Mutating a nanobody against a PAS domain S-box protein

The target is a PAS domain S-box protein, or possibly one domain of it, and the binder is a nanobody (VHH).

Target sequence: MLELAVVMNAQGVVEEWTPPAVEFFGFSAEEAVGKSLGDLIVPEALRPYHDMGFKRYVQTRQAHCVGFVVEIEALHKDGRLVPIEMKILPTEASEDLLFQAHIRRLTPES

Starting nanobody: QVQLVESGGGLVQVGGSLRLSCVVSGSDFRYERVGWYRQAPGKRREMVADISAGGKTNYAGSVKGRFTISRDNAKKTSYLQMNNVKPEDTGVYYCRLGVLSPYWGQGTQVTVSS

Here is the predicted structure of the unmutated complex.
Amino acid sequence: MLELAVVMNAQGVVEEWTPPAVEFFGFSAEEAVGKSLGDLIVPEALRPYHDMGFKRYVQTRQAHCVGFVVEIEALHKDGRLVPIEMKILPTEASEDLLFQAHIRRLTPES
Amino acid sequence: QVQLVESGGGLVQVGGSLRLSCVVSGSDFRYERVGWYRQAPGKRREMVADISAGGKTNYAGSVKGRFTISRDNAKKTSYLQMNNVKPEDTGVYYCRLGVLSPYWGQGTQVTVSS
């Protein structure tokens, strides 16, 4: 399974958008960096739930050393829905509170 | 072929100032976090400062108020302004680009003499 990673801050704003993420979602780094990850790839009806879940995770992250996992139908830039697993982990690379989002495509039989 | 080249290091008197530069090539610098790290002999490389793509800065407690990180996206360059330097600031200073798969420069030596 292909797995990719992006970086976001504590508000869910994209800080780093990798070439695999460009290929997977269709958004360029120019389009993605500085935007909410939820606004880019989470369907509008689900955004409040995704945002609330991430906010709660950030508030309790010290108790969640392993990560925060969510499964969603994510949006491609062209409007297609792609089933994914997203695993969110804190990063140790900065004094800013940053998070890695590890994303893989889901298949129906997995 | 991303390359990071640090410059501006050298000998500086206690209480003096020095400005380091990191010039980046082969990367879309505008959308990457840039960091400055340092390593004294026999010690771990430690974070000194970093700056996000949007310009938000962070500093290690030991340098806050004395050092200033900045970036010039048009020149693909980050600067570390070091003021009121102390002997403990002596070390090799490295530029870092990116978070997940970071690129590192070869470093520039800063030596603070009393």
């Amino acid at each position: 399974m292909l797995e990719l990673a992006v970086v976001m801050n504590a508000q869910g704003v994209v800080e780093e958008w990798t070439p695999p993420a460009v290929e997977f979602f269709g958004f360029s780094a120019e389009e993605a960096v500085g935007k909410s990850l939820g606004d880019l790839i989470v369907p509008e009806a689900l955004r409040p739930y995704h945002d609330m879940g991430f906010k709660r995770y950030v508030q309790t992250r010290q108790a969640h050393c392993v990560g925060f996992v969510v499964e969603i139908e994510a949006l491609h830039k062209d409007g297609r829905l792609v089933p994914i697993e997203m695993k969110i982990l804190p990063t140790e690379a900065s004094e800013d509170l940053l998070f890695q989002a590890h994303i893989r495509r889901l298949t129906p039989e997995s | 072929q991303v390359q990071l080249v640090e410059s501006g290091g050298g000998l500086v008197q206690v209480g003096g100032s020095l400005r380091l530069s990191c010039v980046v090539s082969g990367s879309d610098f505008r959308y990457e976090r840039v960091g400055w790290y340092r390593q004294a002999p026999g010690k771990r490389r430690e974070m000194v400062a970093d700056i996000s793509a949007g310009g938000k800065t962070n500093y290690a407690g030991s340098v806050k108020g004395r050092f200033t990180i900045s970036r010039d996206n048009a020149k693909k360059t980050s600067y570390l302004q070091m003021n009121n330097v102390k002997p403990e600031d002596t070390g090799v200073y490295y530029c870092r680009l990116g978070v997940l798969s970071p690129y590192w420069g070869q470093g520039t030596q800063v030596t603070v003499s009393s």

The site on the target spans strands carrying A5, V7, E15, E16 and L98, a helix bearing A29 and E30, and loops that include V33 and the stretch from A93 to D96. Residues are numbered sequentially along each chain, not by an antibody scheme. All structures and effects here are computed predictions for the interface, not measurements. Each mutant is made from, and compared with, the incumbent, meaning the best design so far.

What does R33Q do to the starting nanobody? R33, in CDR1, forms salt bridges with the target's E15 and D96, hydrogen-bonds to its S94 and rests against its L98.

Prediction: Binding is much weaker, and the starting design stays. The mutant has no reliable bound position. Glutamine can still hydrogen-bond, but it is shorter and uncharged, so the likely cost is the positive charge that links two acidic parts of the target.

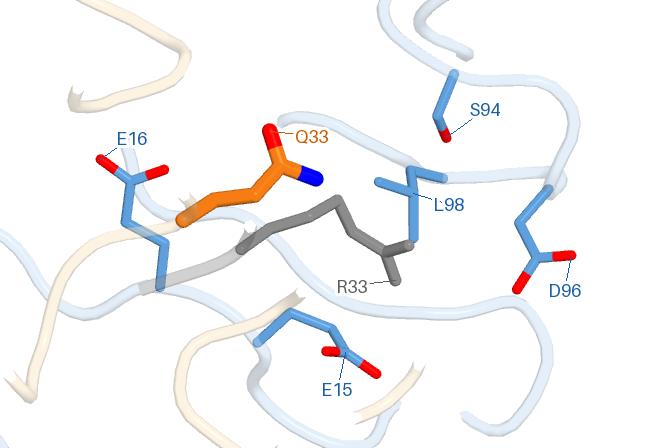
R33Q near target E15, S94, D96 and L98, with the old side chain in gray, the new one in orange and target residues in blue. In every panel, a dashed line is a polar contact in that particular model; the description keeps to bonds found in a majority of the models.

What about Y59I+R96N? Y59 in CDR2 only grazes target E95, while R96 in CDR3 hydrogen-bonds to the backbone of target A93.

Prediction: Affinity is essentially unchanged, so neither mutation is kept. I59 brushes target L97, and N96 makes no lasting contact. The nanobody shifts: its R33 loses the bond to target S94, but its framework residue M47 gains a backbone hydrogen bond with target A93 and packs against S94 and L97. These gains may offset the losses.

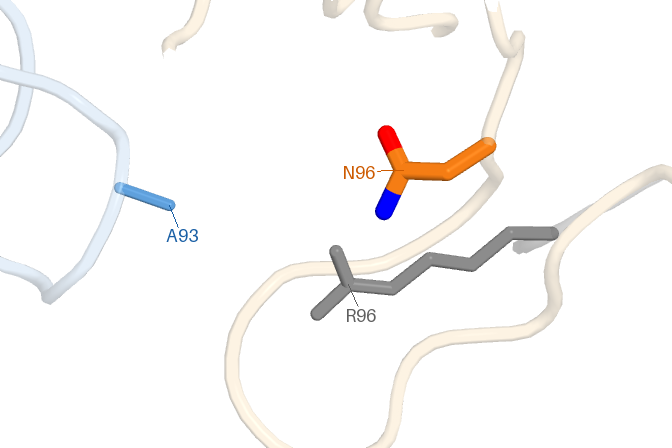
R96N beside target A93.

How does N58R+Y59R fare? In CDR2, N58 lies against the target's E95 and D96 and hydrogen-bonds to D96, and Y59 lightly touches E95.

Prediction: A large loss, and the incumbent stands. No convincing complex forms. Arginines might seem suited to an acidic loop, but the compact asparagine may supply a fit that charge cannot replace. The effects of the two mutations cannot be separated.

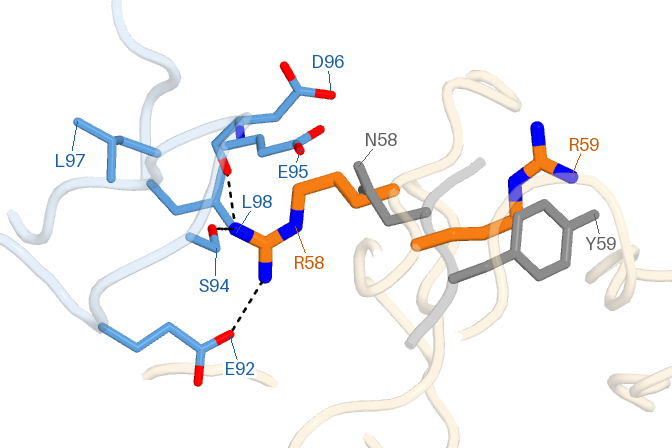
N58R+Y59R along the target stretch from S94 to L98.

What follows from K56Y+L100R? K56 in CDR2 makes a salt bridge with target D96. L100 in CDR3 packs against target A5, V6, V7 and Q100, and its backbone hydrogen-bonds to target E16.

Prediction: Affinity decreases sharply, and both mutations are dropped. The nanobody's placement becomes uncertain. The pair removes a salt bridge and brings a charge to a largely nonpolar patch, either of which could be responsible.

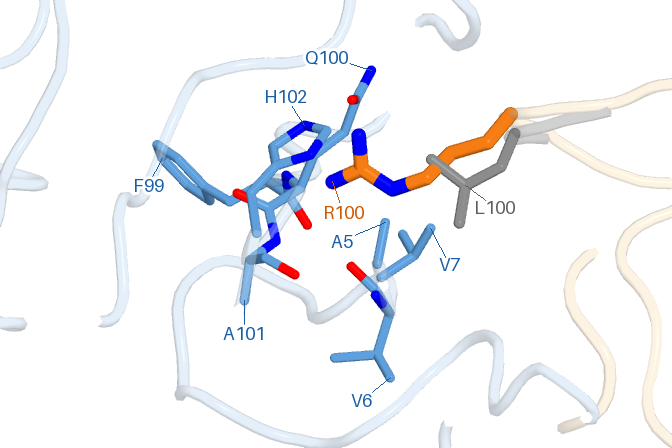
L100R laid onto the incumbent's pose, near target A5, V6, V7 and Q100.

What happens with Y31H+A53S? Y31 in CDR1 rests on the target's A29, E30 and V33, and A53 in CDR2 just reaches that same V33.

Prediction: Binding is stronger, and this mutant becomes the incumbent. H31 keeps the tyrosine's partners, while S53 grazes target E15 and V33. Elsewhere, nanobody V99 gains packing on target A93, nanobody R96 loses its bond there, and nanobody E32 no longer sits close to the like-charged target E16. Relief of that repulsion may help, though neither mutation can be credited alone.

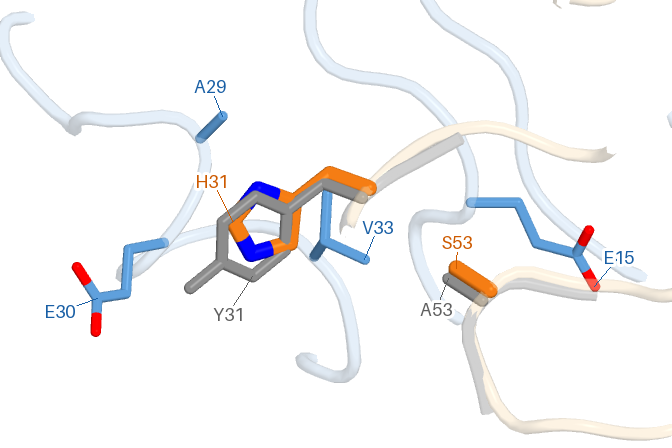
Y31H+A53S with target E15, A29, E30 and V33.

And N58V+V99L? N58 touches target E95 and hydrogen-bonds to D96. V99 in CDR3 sits against target V7, E16 and A93, with a backbone hydrogen bond to E16.

Prediction: Binding is far weaker, leaving the incumbent in place. The mutant finds no dependable docking position. Valine cannot make the side-chain hydrogen bond of asparagine, and leucine may be too long for the space at 99.

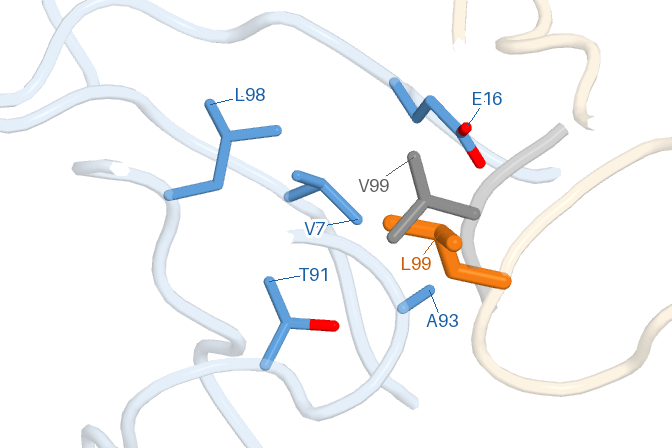
V99L among target V7, E16, A93 and L98.

What does E32K do alone? E32 in CDR1 has no persistent target contact in the incumbent, though it lay near target E16 in the starting design.

Prediction: Affinity increases, and K32 is carried forward. The lysine only skims target E16, with no salt bridge. The gain probably comes from exchanging a negative charge for a positive one beside an acidic surface, an effect that needs no close contact.

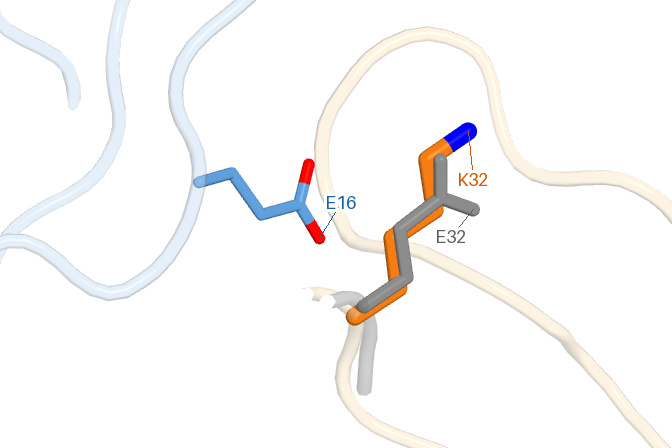
E32K beside target E16.

How does V99G+L100F compare? V99 lies on target V7, E16 and A93, L100 covers target A5 through V7 and Q100, and both bond to target E16 through their backbones.

Prediction: The loss is large, and neither mutation is retained. No trustworthy pose emerges. Glycine removes the valine's packing and makes the backbone more flexible, which could unsettle the bonds to E16. The pair says little about phenylalanine alone.

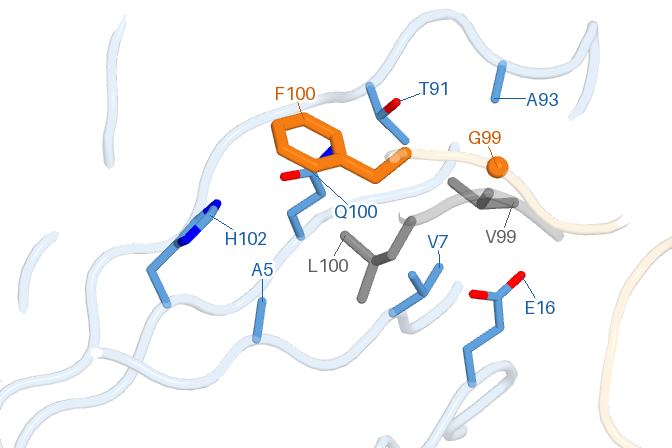
V99G+L100F laid onto the incumbent's pose, near target A5, V7, E16 and A93.

What comes of G98Y+L100I? G98 in CDR3 makes only glancing contact with target E16, and L100 sits on the patch around target A5 and V7.

Prediction: Much weaker binding, so the incumbent holds. The bound arrangement is poorly defined. A tyrosine may not fit where there was only glycine, and isoleucine, which branches next to the backbone, may pack differently from leucine.

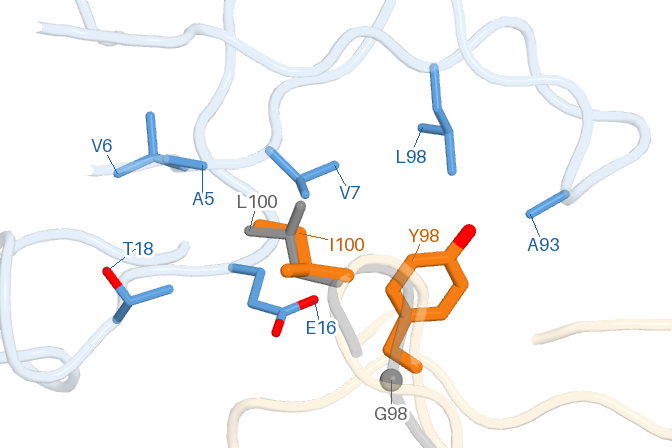
G98Y+L100I near target A5, V7, E16 and T18.

What is the effect of D50E+G98A? D50 in CDR2 hydrogen-bonds to target S94 and lies near the like-charged target D96, while G98 grazes target E16.

Prediction: A gain, and both mutations join the incumbent. E50 keeps the bond to target S94, packs against it and reaches the backbone of E95, although it remains near D96. A98 still hardly touches the target. The hydrogen bond to the backbone of target A93 passes from nanobody Y37 to R96. Glutamate's extra reach is a plausible cause, but alanine may also steady CDR3.

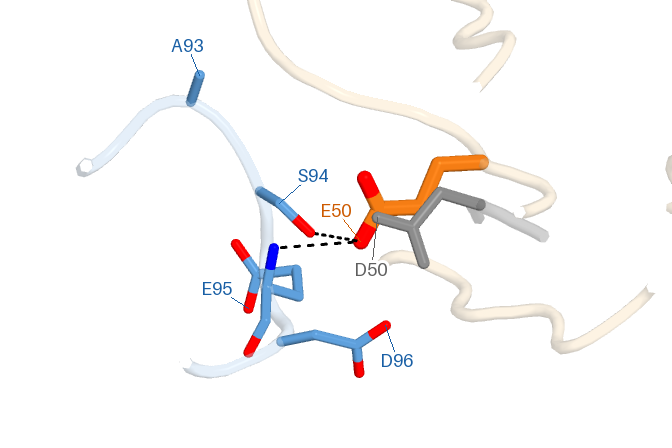
D50E against target A93, S94, E95 and D96.

Where does R96F+L100N lead? R96 now packs on target A93 and bonds to its backbone, and L100 still covers target A5 through V7.

Prediction: Affinity drops steeply, and the mutant is discarded. It has no well-supported pose. Phenylalanine cannot make arginine's hydrogen bond, but that bond was lost earlier without a net penalty. The ring's bulk, or a small polar asparagine on the nonpolar patch, seems a likelier cause.

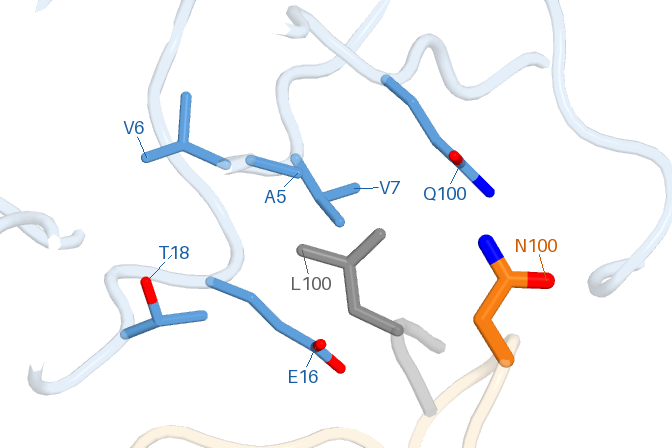
L100N laid onto the incumbent's pose, near target A5, V6, V7 and Q100.

What about H31R+E50S? H31 contacts the target's A29, E30 and V33, here with a hydrogen bond to E30. E50 bonds to target S94 and the backbone of E95.

Prediction: Binding weakens greatly, and the incumbent is kept. The complex cannot be placed with confidence, even though both changes make the nanobody more positive. Serine is probably too short to replace glutamate's bonds, and arginine may fit less well than a ring at 31.

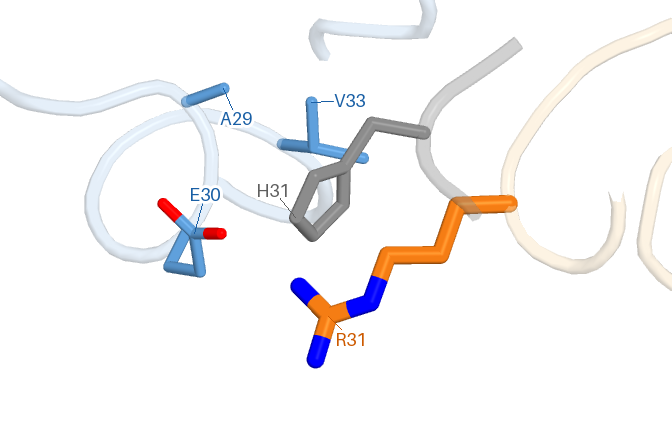
H31R next to target A29, E30 and V33.

How does S53L+N58F turn out? S53 brushes target E15 and V33, and N58 touches target E95 and hydrogen-bonds to D96.

Prediction: A large loss, so neither change is adopted. This mutant does keep a defined pose. L53 packs on target E15, and F58 lies against target E95 and D96 without the hydrogen bond. Nanobody K56 also loses its packing on D96. A nonpolar ring is probably a poor substitute for an amide against this acidic loop.

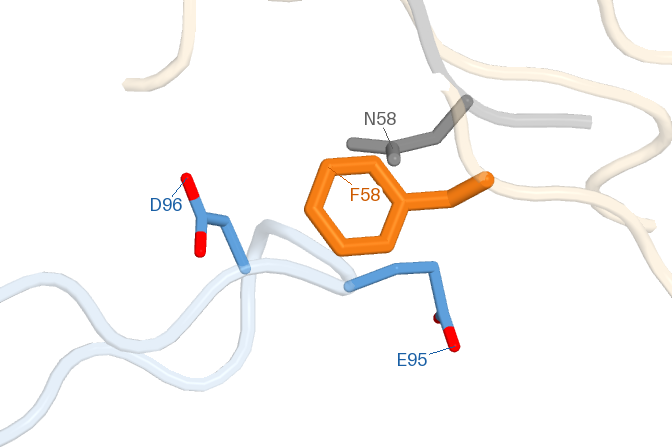
N58F against target E95 and D96.

What happens with S53Y+L100Y? S53 makes only light contact with target E15 and V33, while L100 packs on target A5, V6, V7 and Q100.

Prediction: Affinity increases, making this mutant the incumbent. Y53 packs against target E15, V33 and G34. Y100 keeps the backbone bond to target E16 and the contact with A5, trades its other partners for L2, T18 and H102, and hydrogen-bonds to the backbone of E3. Nanobody V99 gains contact with target L98. Both rings seem to cover additional surface, and the hydroxyl at 100 offers a bond that phenylalanine cannot, but their separate contributions are unknown.

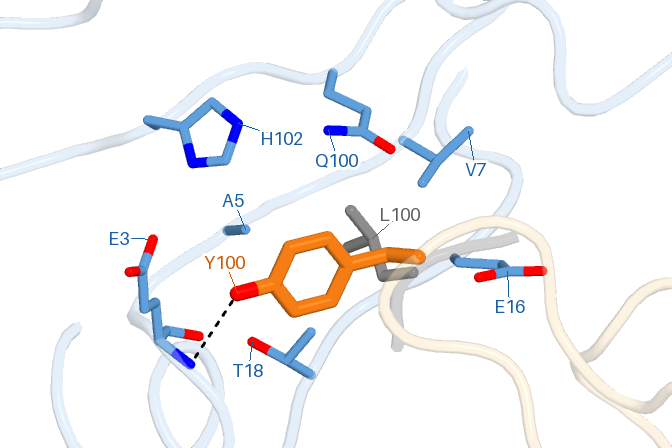
L100Y with target E3, A5, E16, T18 and H102.

What does E50P+S101G do? E50 bonds to target S94 and the backbone of E95, and S101 in CDR3 just touches target L2.

Prediction: Binding is much weaker, and the incumbent remains. No reliable complex results. Proline cannot make glutamate's side-chain bonds and may distort the nanobody's strand, while glycine could loosen CDR3.

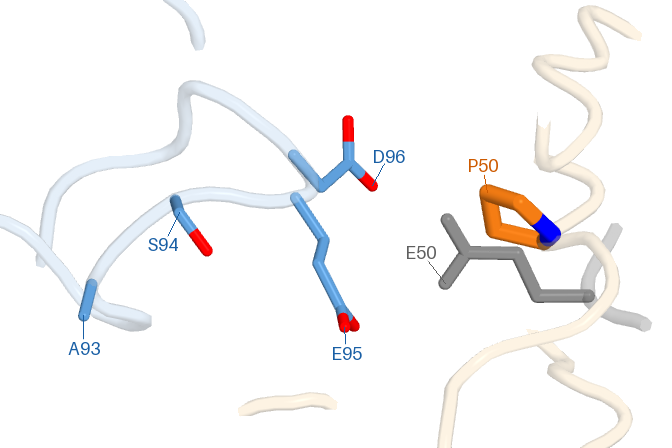
E50P beside target A93, S94, E95 and D96.

What does K32R change? K32 in CDR1 skims target E16.

Prediction: Affinity stays about level, and lysine is retained. R32 grazes target E16 and P19. This fits the idea that charge matters more than shape here.

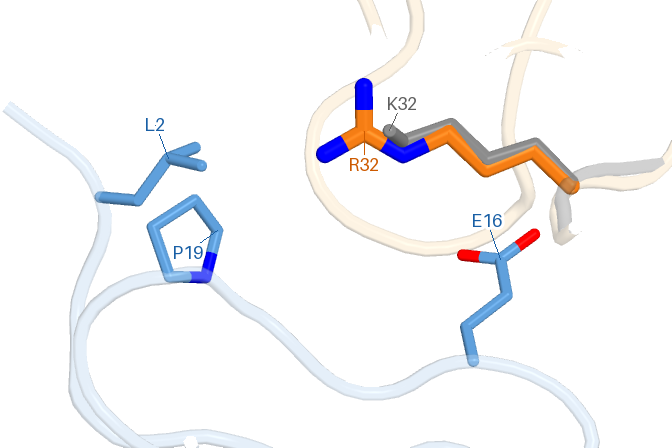
K32R near target L2, E16 and P19.

The best design overall carries Y31H+E32K+D50E+A53Y+G98A+L100Y. Its predicted binding is much stronger than the starting nanobody's, and its interface is modelled with confidence.

Final nanobody: QVQLVESGGGLVQVGGSLRLSCVVSGSDFRHKRVGWYRQAPGKRREMVAEISYGGKTNYAGSVKGRFTISRDNAKKTSYLQMNNVKPEDTGVYYCRLAVYSPYWGQGTQVTVSS

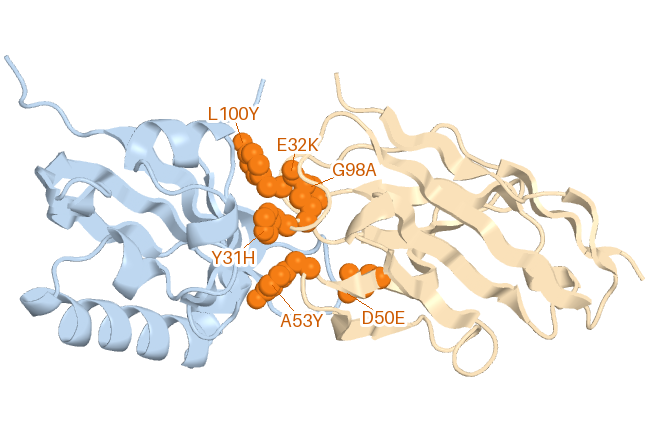
The whole final complex, with the target pale blue, the nanobody pale orange and side chains that differ from the start as orange spheres.

What does this target want from a binder? The predictions favor positive charge in particular places: R33 between target E15 and D96, K56 at target D96, R30 at target E30, and lysine or arginine at 32. Along the target's A93 to D96 loop they favor well-placed hydrogen bonds from the nanobody's E50 and N58, while its R96 appears more replaceable.

They also favor histidine at 31 and tyrosine at 53 around target V33. In CDR3 they favor a small residue at 98, valine at 99 and tyrosine at 100, with the backbones of the last two bonded to target E16.

The predictions argue against neutralizing R33, leaving an acid at 32, or adding arginines simply because the site is acidic. Mutants that replace N58 or V99, or put serine or proline at 50, all show large predicted losses, though each carries a second mutation that may share the blame.